# Fitting a nanobody to a strand edge of TusA

An exposed β-strand edge poses a problem of both geometry and chemistry. Its backbone amides and carbonyls need precisely aligned hydrogen-bond partners, while the side chains around it mix nonpolar surface with charge. The target here, the sulfurtransferase TusA from the Terrabacteria group, presents such an edge beside a helix.

Target sequence: MNTLDARGLSCPEPVVMLRKAMASQEPAYQIVVDNPTSRENVTRYAEHQGYQVACVEHGGEYTLSITK

Starting nanobody: EVQLQASGGGFVQPGGSLRLSCAASGYTGSLKVMGWFRQAPGKEREFVSAISLRGRPITYYADSVKGRFTISRDNSKNTVYLQMNSLRAEDTATYYCAPSRSRILTEDESYYDYWGQGTQVTVSS

Every structure and binding outcome here comes from prediction, not measurement. Numbering is sequential along each chain and follows no antibody scheme.

Initially, the binder's CDR3 loop pairs the backbone of Leu105 with target Cys55 and Glu57. Binder Arg103 forms a salt bridge with target Glu47 on the helix, Ile104 rests against target Arg39, Cys55 and Glu57, and Thr106 hydrogen-bonds to that same Glu57. Binder Ile58 in CDR2 covers target Ala54, and framework Tyr60 meets target Val56 and His58. Each round mutates the working design, the best binder so far.

## 1. Position 105

Mutating leucine 105 to glutamate in CDR3 is predicted to weaken binding greatly. Leucine pairs with the target strand and lies against target Val56, whereas the variant cannot be placed reliably. A carboxylate probably suits this nonpolar contact poorly, and Leu105 stays.

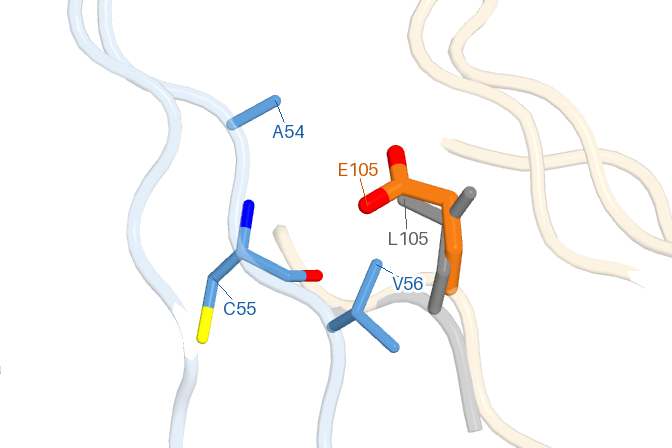
Leucine 105 (gray) to glutamate (orange), overlaid on the earlier pose, with target Ala54, Cys55 and Val56 (blue). Here and below, any dashes link polar atoms that lie close in one sampled model; the text goes by what most predictions agree on, which may be fewer bonds.

## 2. Position 107

Changing glutamate 107 to aspartate in CDR3 gives a poorer predicted binder. Glutamate only grazes target His58. Aspartate hydrogen-bonds to it but also brings its negative charge near target Glu57, and that repulsion may outweigh the new bond. Glu107 is retained.

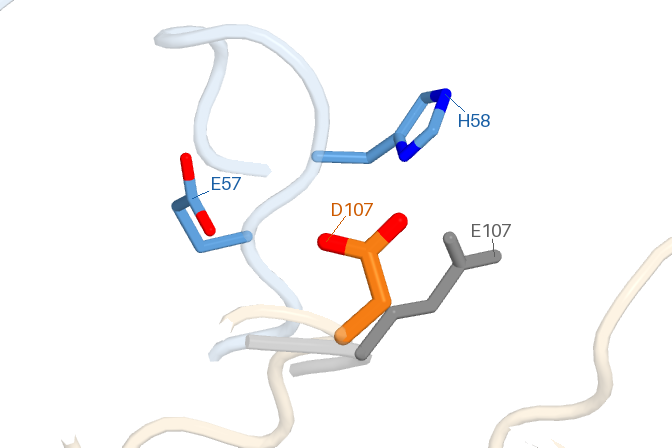
Glutamate 107 to aspartate, with target Glu57 and His58.

## 3. Position 54

For arginine 54 to isoleucine in CDR2, the predicted effect is positive. Arginine has no stable partner, and isoleucine only brushes target Gln52 and Val53. The benefit may be indirect, since binder Arg56 now settles against target Thr67, and binder Arg103 against target Thr43 and Val53. Ile54 enters the working design.

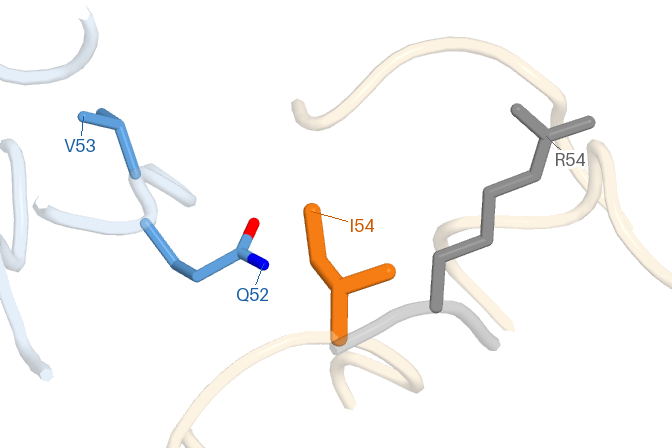
Arginine 54 to isoleucine, with target Gln52 and Val53.

## 4. Positions 59, 103 and 105

Threonine 59 to histidine in CDR2, with arginine 103 to isoleucine and leucine 105 to isoleucine in CDR3, is predicted to weaken binding sharply. Position 103 loses its salt bridge to target Glu47, its backbone bond to Cys55 and its packing on Thr43, Val53 and Ala54. Binder Ile105 preserves the strand pairing, and His59 gives up only a faint contact. Position 103 is thus the likeliest cause, although it is not isolated. None is kept.

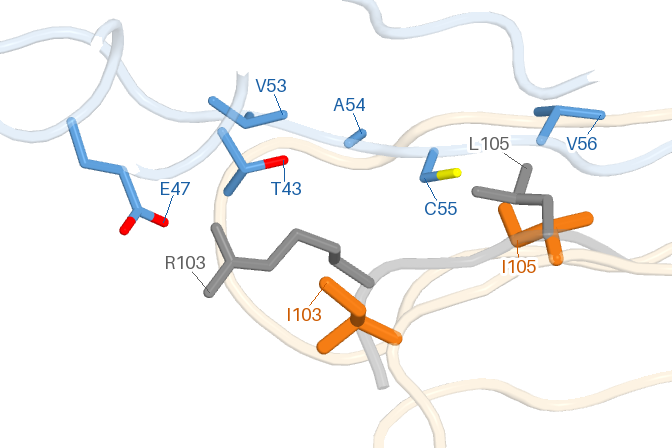
Arginine 103 and leucine 105 each to isoleucine, with target Thr43, Glu47 and Val53 through Val56.

## 5. Positions 56, 103 and 111

With arginine 56 to glycine in CDR2, and arginine 103 to glutamine and tyrosine 111 to tryptophan in CDR3, the nanobody is predicted to bind more tightly. Gln103 hydrogen-bonds to target Glu47 and keeps the contacts with Val53, Ala54 and the Cys55 backbone, suggesting that a neutral donor can replace the charge. Binder Gly56 loses most contact with target Thr67, while Trp111 just reaches target Arg39. All three are carried forward, their separate contributions unknown.

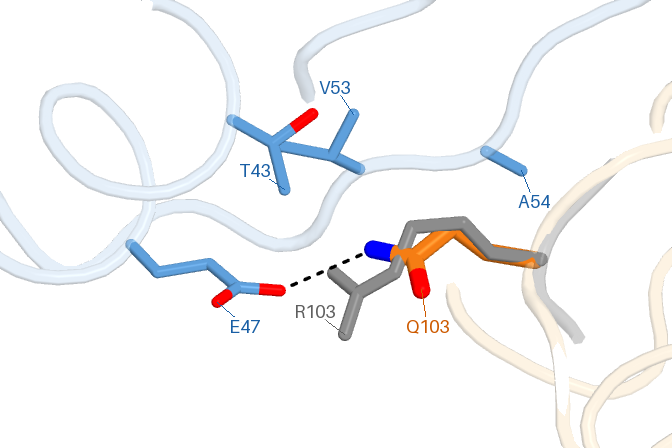
Arginine 103 to glutamine, with target Thr43, Glu47, Val53 and Ala54.

## 6. Positions 52, 104 and 106

Serine 52 to arginine in CDR2, plus isoleucine 104 to lysine and threonine 106 to arginine in CDR3, has a strongly negative predicted effect. No dependable complex emerges. Lysine may be repelled by target Arg39, against which isoleucine rests, and the threonine hydroxyl that bonds to target Glu57 is gone. The working design stands.

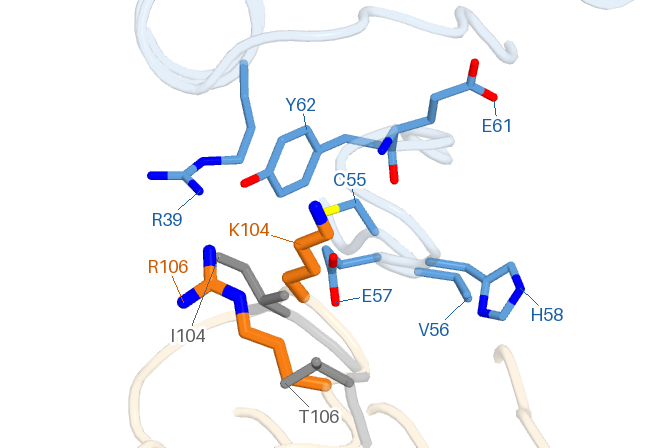
Isoleucine 104 to lysine and threonine 106 to arginine, overlaid on the earlier pose, with target residues including Arg39, Cys55 and Glu57.

## 7. Positions 54, 55 and 58

The CDR2 variant combining isoleucine 54 to leucine, glycine 55 to arginine and isoleucine 58 to proline is predicted to bind more weakly. Leu54 remains peripheral. Arg55 keeps the backbone bond to target Gln52 and adds contacts with Thr67 and Lys68, while Pro58 retains target Ala54 and Ser65 but loses Cys55. These contacts do not clearly explain the decline, though reduced loop flexibility might. The variant is dropped.

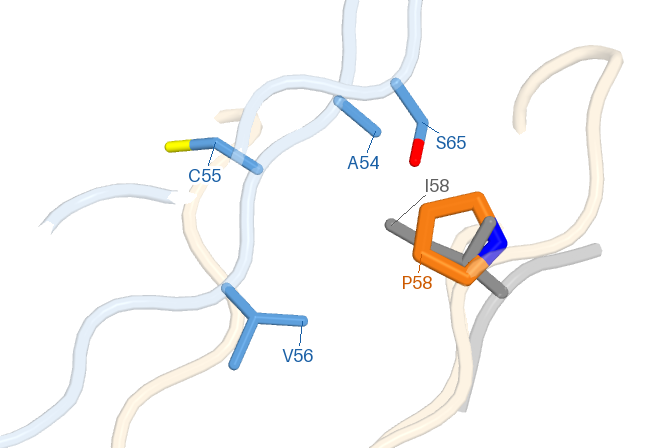
Isoleucine 58 to proline, with target Ala54, Cys55, Val56 and Ser65.

## 8. Positions 103 and 106

Pairing glutamine 103 to leucine with threonine 106 to tyrosine yields a far poorer predicted binder, with no trustworthy bound arrangement. Leucine cannot reproduce the hydrogen bond to target Glu47, and tyrosine may hold its hydroxyl too far out for target Glu57. Neither mutation is adopted.

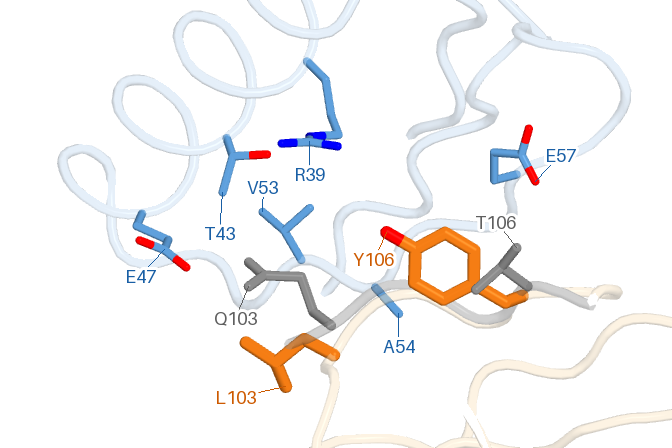
Glutamine 103 to leucine and threonine 106 to tyrosine, with target residues including Arg39, Glu47 and Glu57.

## 9. Positions 55, 58 and 107

Together, glycine 55 to tyrosine, isoleucine 58 to threonine and glutamate 107 to aspartate are predicted to weaken binding severely. The variant's placement is uncertain. A ring now sits where glycine's backbone bonds to target Gln52, and a polar group where isoleucine covers target Ala54, Cys55 and Ser65. Either could add to the penalty that Asp107 carries alone in round 2. All are discarded.

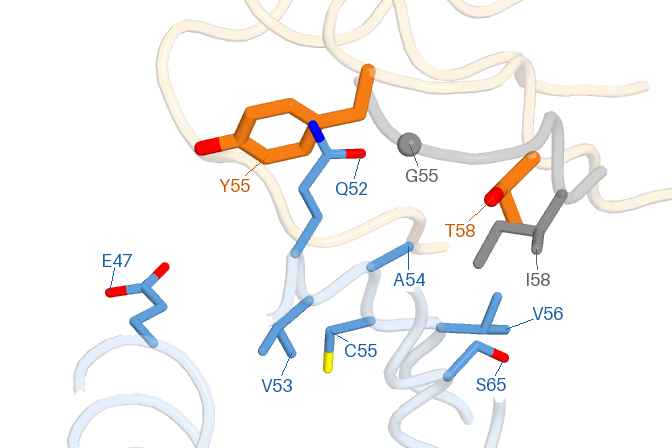
Isoleucine 58 to threonine and glycine 55 to tyrosine, with target residues including Gln52, Ala54 and Ser65.

## 10. Positions 56, 58 and 105

The predicted effect of glycine 56 to aspartate, isoleucine 58 to tyrosine and leucine 105 to phenylalanine is strongly negative. Aromatic rings replace two aliphatic side chains lying along target Ala54, Cys55 and Val56. Crowding is plausible but cannot be checked without a reliable pose. The working design is unchanged.

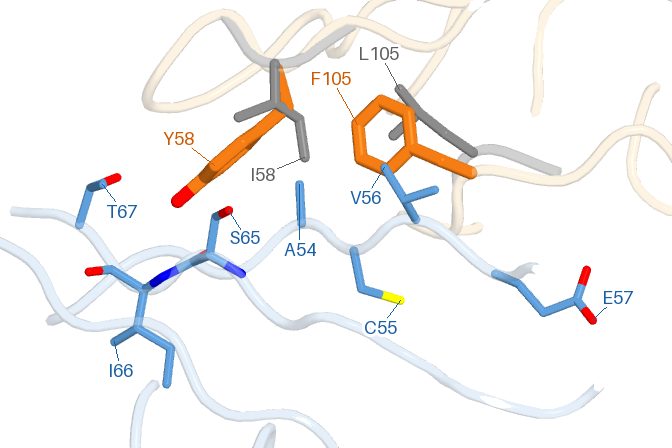
Leucine 105 to phenylalanine and isoleucine 58 to tyrosine, overlaid on the earlier pose, with target Ala54 through Glu57 and Ser65 through Thr67.

## 11. Position 59

Threonine 59 to isoleucine leaves predicted binding about the same. Both residues merely skim target Val56, which may explain why polarity matters little here. Binder Ile58 loses contact with target Cys55 at no evident cost. Thr59 remains.

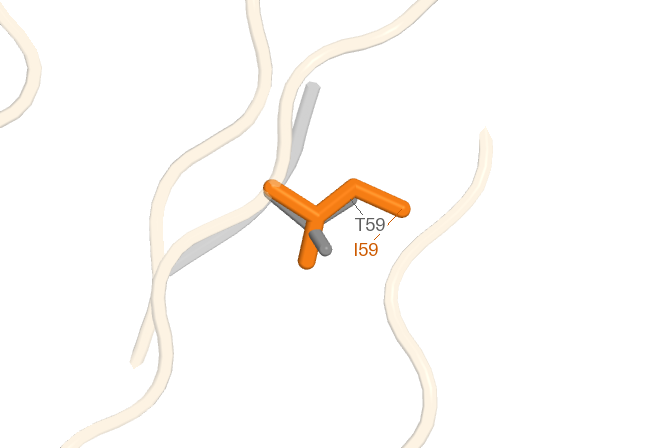
Threonine 59 to isoleucine, with no target residue near enough to draw.

## 12. Positions 55 and 107

Carrying glycine 55 to tyrosine and glutamate 107 to tyrosine, the nanobody is predicted to bind much more weakly. The original residues offer a backbone bond to target Gln52 and a light touch on His58, and the variant finds no convincing pose. CDR2 may need glycine's flexibility, but either ring could be responsible. Both are set aside.

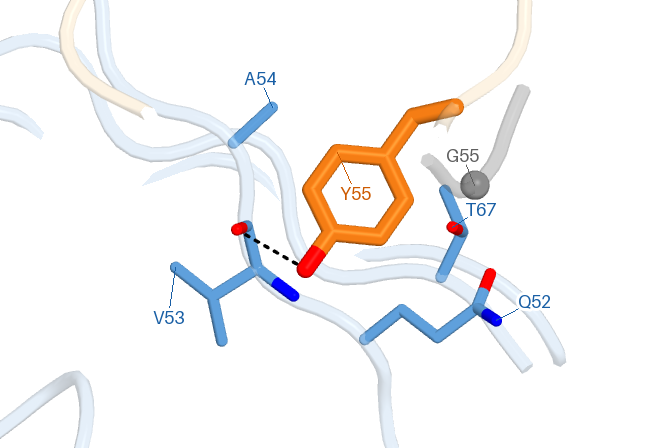
Glycine 55 to tyrosine, with target Gln52, Val53, Ala54 and Thr67.

## 13. Positions 58 and 101

Isoleucine 58 to valine in CDR2, with arginine 101 to glutamate in CDR3, gives a better predicted binder. The smaller valine keeps target Ala54 while releasing Cys55 and Ser65, and binder Gly56 gains a backbone hydrogen bond to target Thr67. Position 101 has no lasting contact in either form. CDR2 may seat better, although the charge reversal could also contribute. Both join the working design.

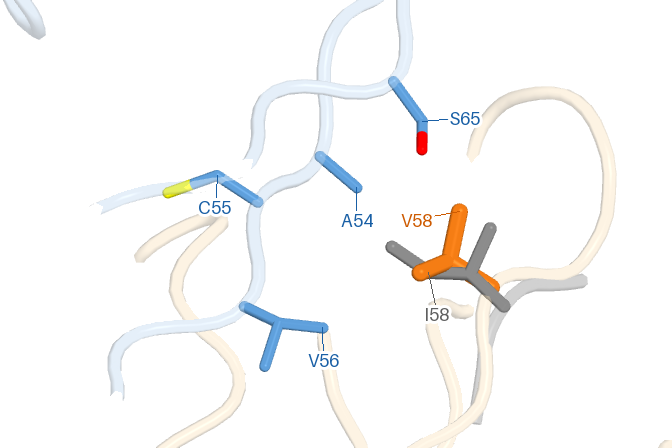
Isoleucine 58 to valine, with target Ala54, Cys55, Val56 and Ser65.

## 14. Positions 52 and 105

Serine 52 to valine with leucine 105 to phenylalanine is predicted to weaken binding greatly. As in round 10, a variant bearing Phe105 has no well-defined pose. The ring may disturb strand pairing around target Val56, or valine may crowd target Ala54, which serine scarcely reaches. Neither is retained.

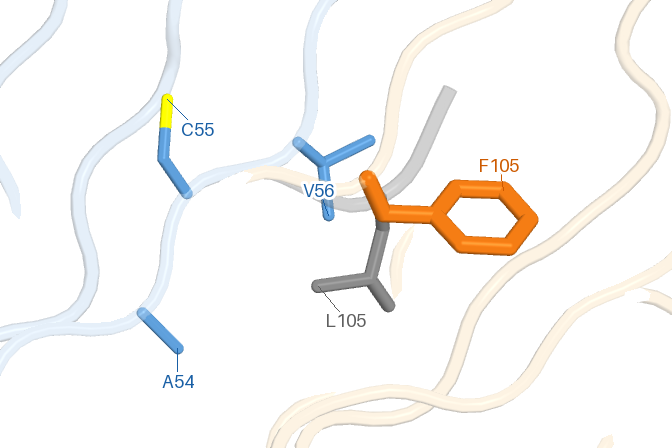
Leucine 105 to phenylalanine, with target Ala54, Cys55 and Val56.

## 15. Position 106

For threonine 106 to isoleucine, the predicted effect is large and negative. Isoleucine rests against target Glu57 but cannot donate threonine's hydrogen bond, and binder Val58 also loses contact with target Ala54. Covering a carboxylate without giving it a polar partner is probably costly. Thr106 stays.

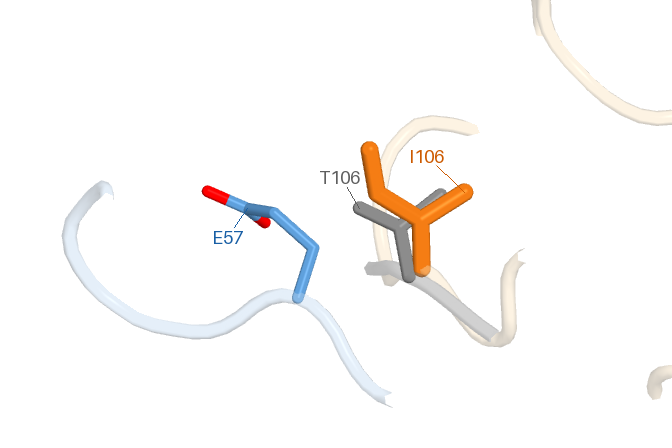
Threonine 106 to isoleucine, with target Glu57.

## 16. Positions 52, 55 and 103

Combining serine 52 to tyrosine, glycine 55 to leucine and glutamine 103 to methionine produces a much poorer predicted binder. Tyr52 gains packing on target Ala54 and a bond to the Cys55 backbone, and binder Ile104 reaches target Glu57. However, Met103 keeps only a trace of contact with target Cys55, and Leu55 loses the bond to target Gln52. Binder Gly56 and Tyr60 lose their hydrogen bonds too. These losses apparently dominate, and the variant is dropped.

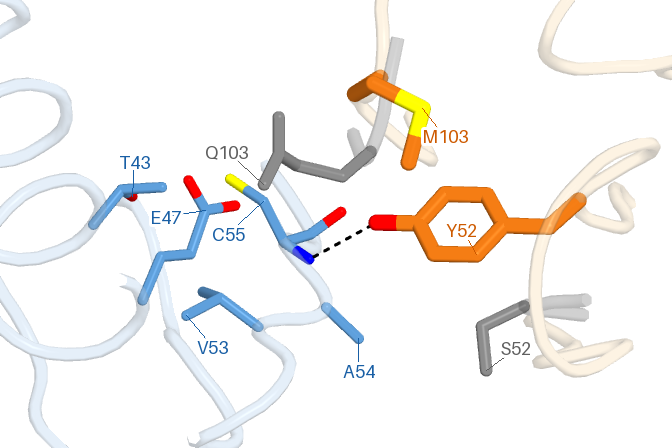
Glutamine 103 to methionine and serine 52 to tyrosine, with target Thr43, Glu47 and Val53 through Cys55.

## 17. Position 104

With isoleucine 104 to tyrosine, the design is predicted to bind far more weakly. Tyrosine still lies against target Arg39 and Cys55, but binder Gln103 and Thr106 lose their hydrogen bonds to target Glu47 and Glu57. The larger side chain probably displaces its neighbours, and Ile104 is kept.

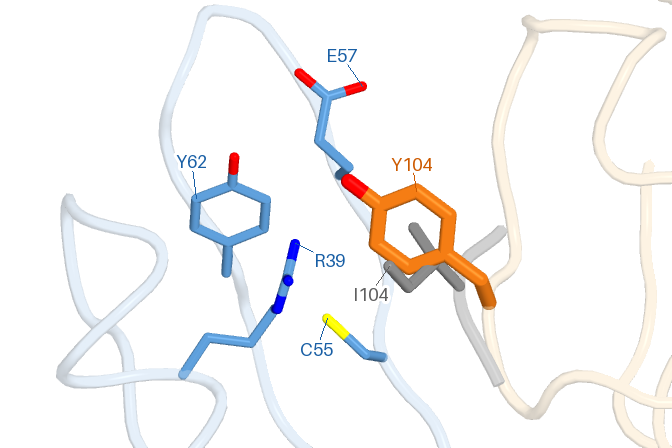
Isoleucine 104 to tyrosine, with target Arg39, Cys55, Glu57 and Tyr62.

## The resulting design

The best design overall comes from round 13 and is predicted to bind far more tightly than the start, with a confidently modelled interface. Its new residues are Ile54, Gly56, Val58, Glu101, Gln103 and Trp111.

Final sequence: EVQLQASGGGFVQPGGSLRLSCAASGYTGSLKVMGWFRQAPGKEREFVSAISLIGGPVTYYADSVKGRFTISRDNSKNTVYLQMNSLRAEDTATYYCAPSESQILTEDESWYDYWGQGTQVTVSS

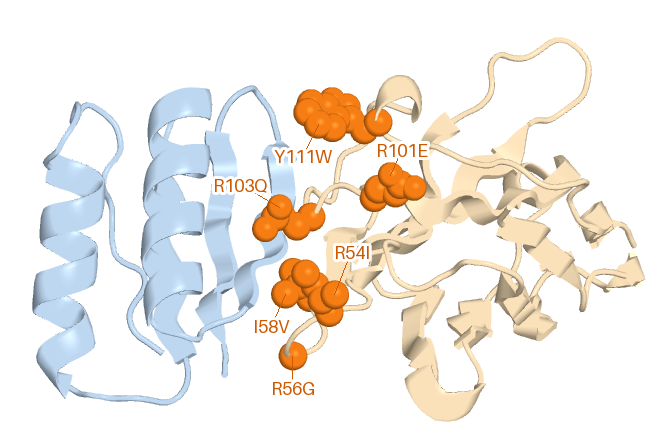
The final complex, with the target pale blue, the binder pale orange and side chains that differ from the start as orange spheres.

## What this target wants from a binder

The predictions favor a CDR3 whose backbone, at positions 103 and 105, pairs with target Cys55 and Glu57. Its centre is aliphatic, with Ile104 against target Arg39 and Cys55, and Leu105 against target Val56. Hydrogen-bond donors flank this centre: glutamine or arginine at 103 for target Glu47, and threonine at 106 for target Glu57.

In CDR2, the favored arrangement has glycines at 55 and 56 making backbone bonds to target Gln52 and Thr67, and a compact aliphatic residue at 58 over target Ala54. Isoleucine is preferred to arginine at binder position 54. Framework Tyr60 also meets target Val56 and His58, but is never varied.

Single mutations argue against tyrosine at 104, glutamate at 105, isoleucine at 106 and aspartate at 107. With less certainty, because they appear only in combinations, the predictions also disfavor nonpolar residues at 103, aromatic rings at 58 or 105, and larger replacements for binder Ser52 or Gly55.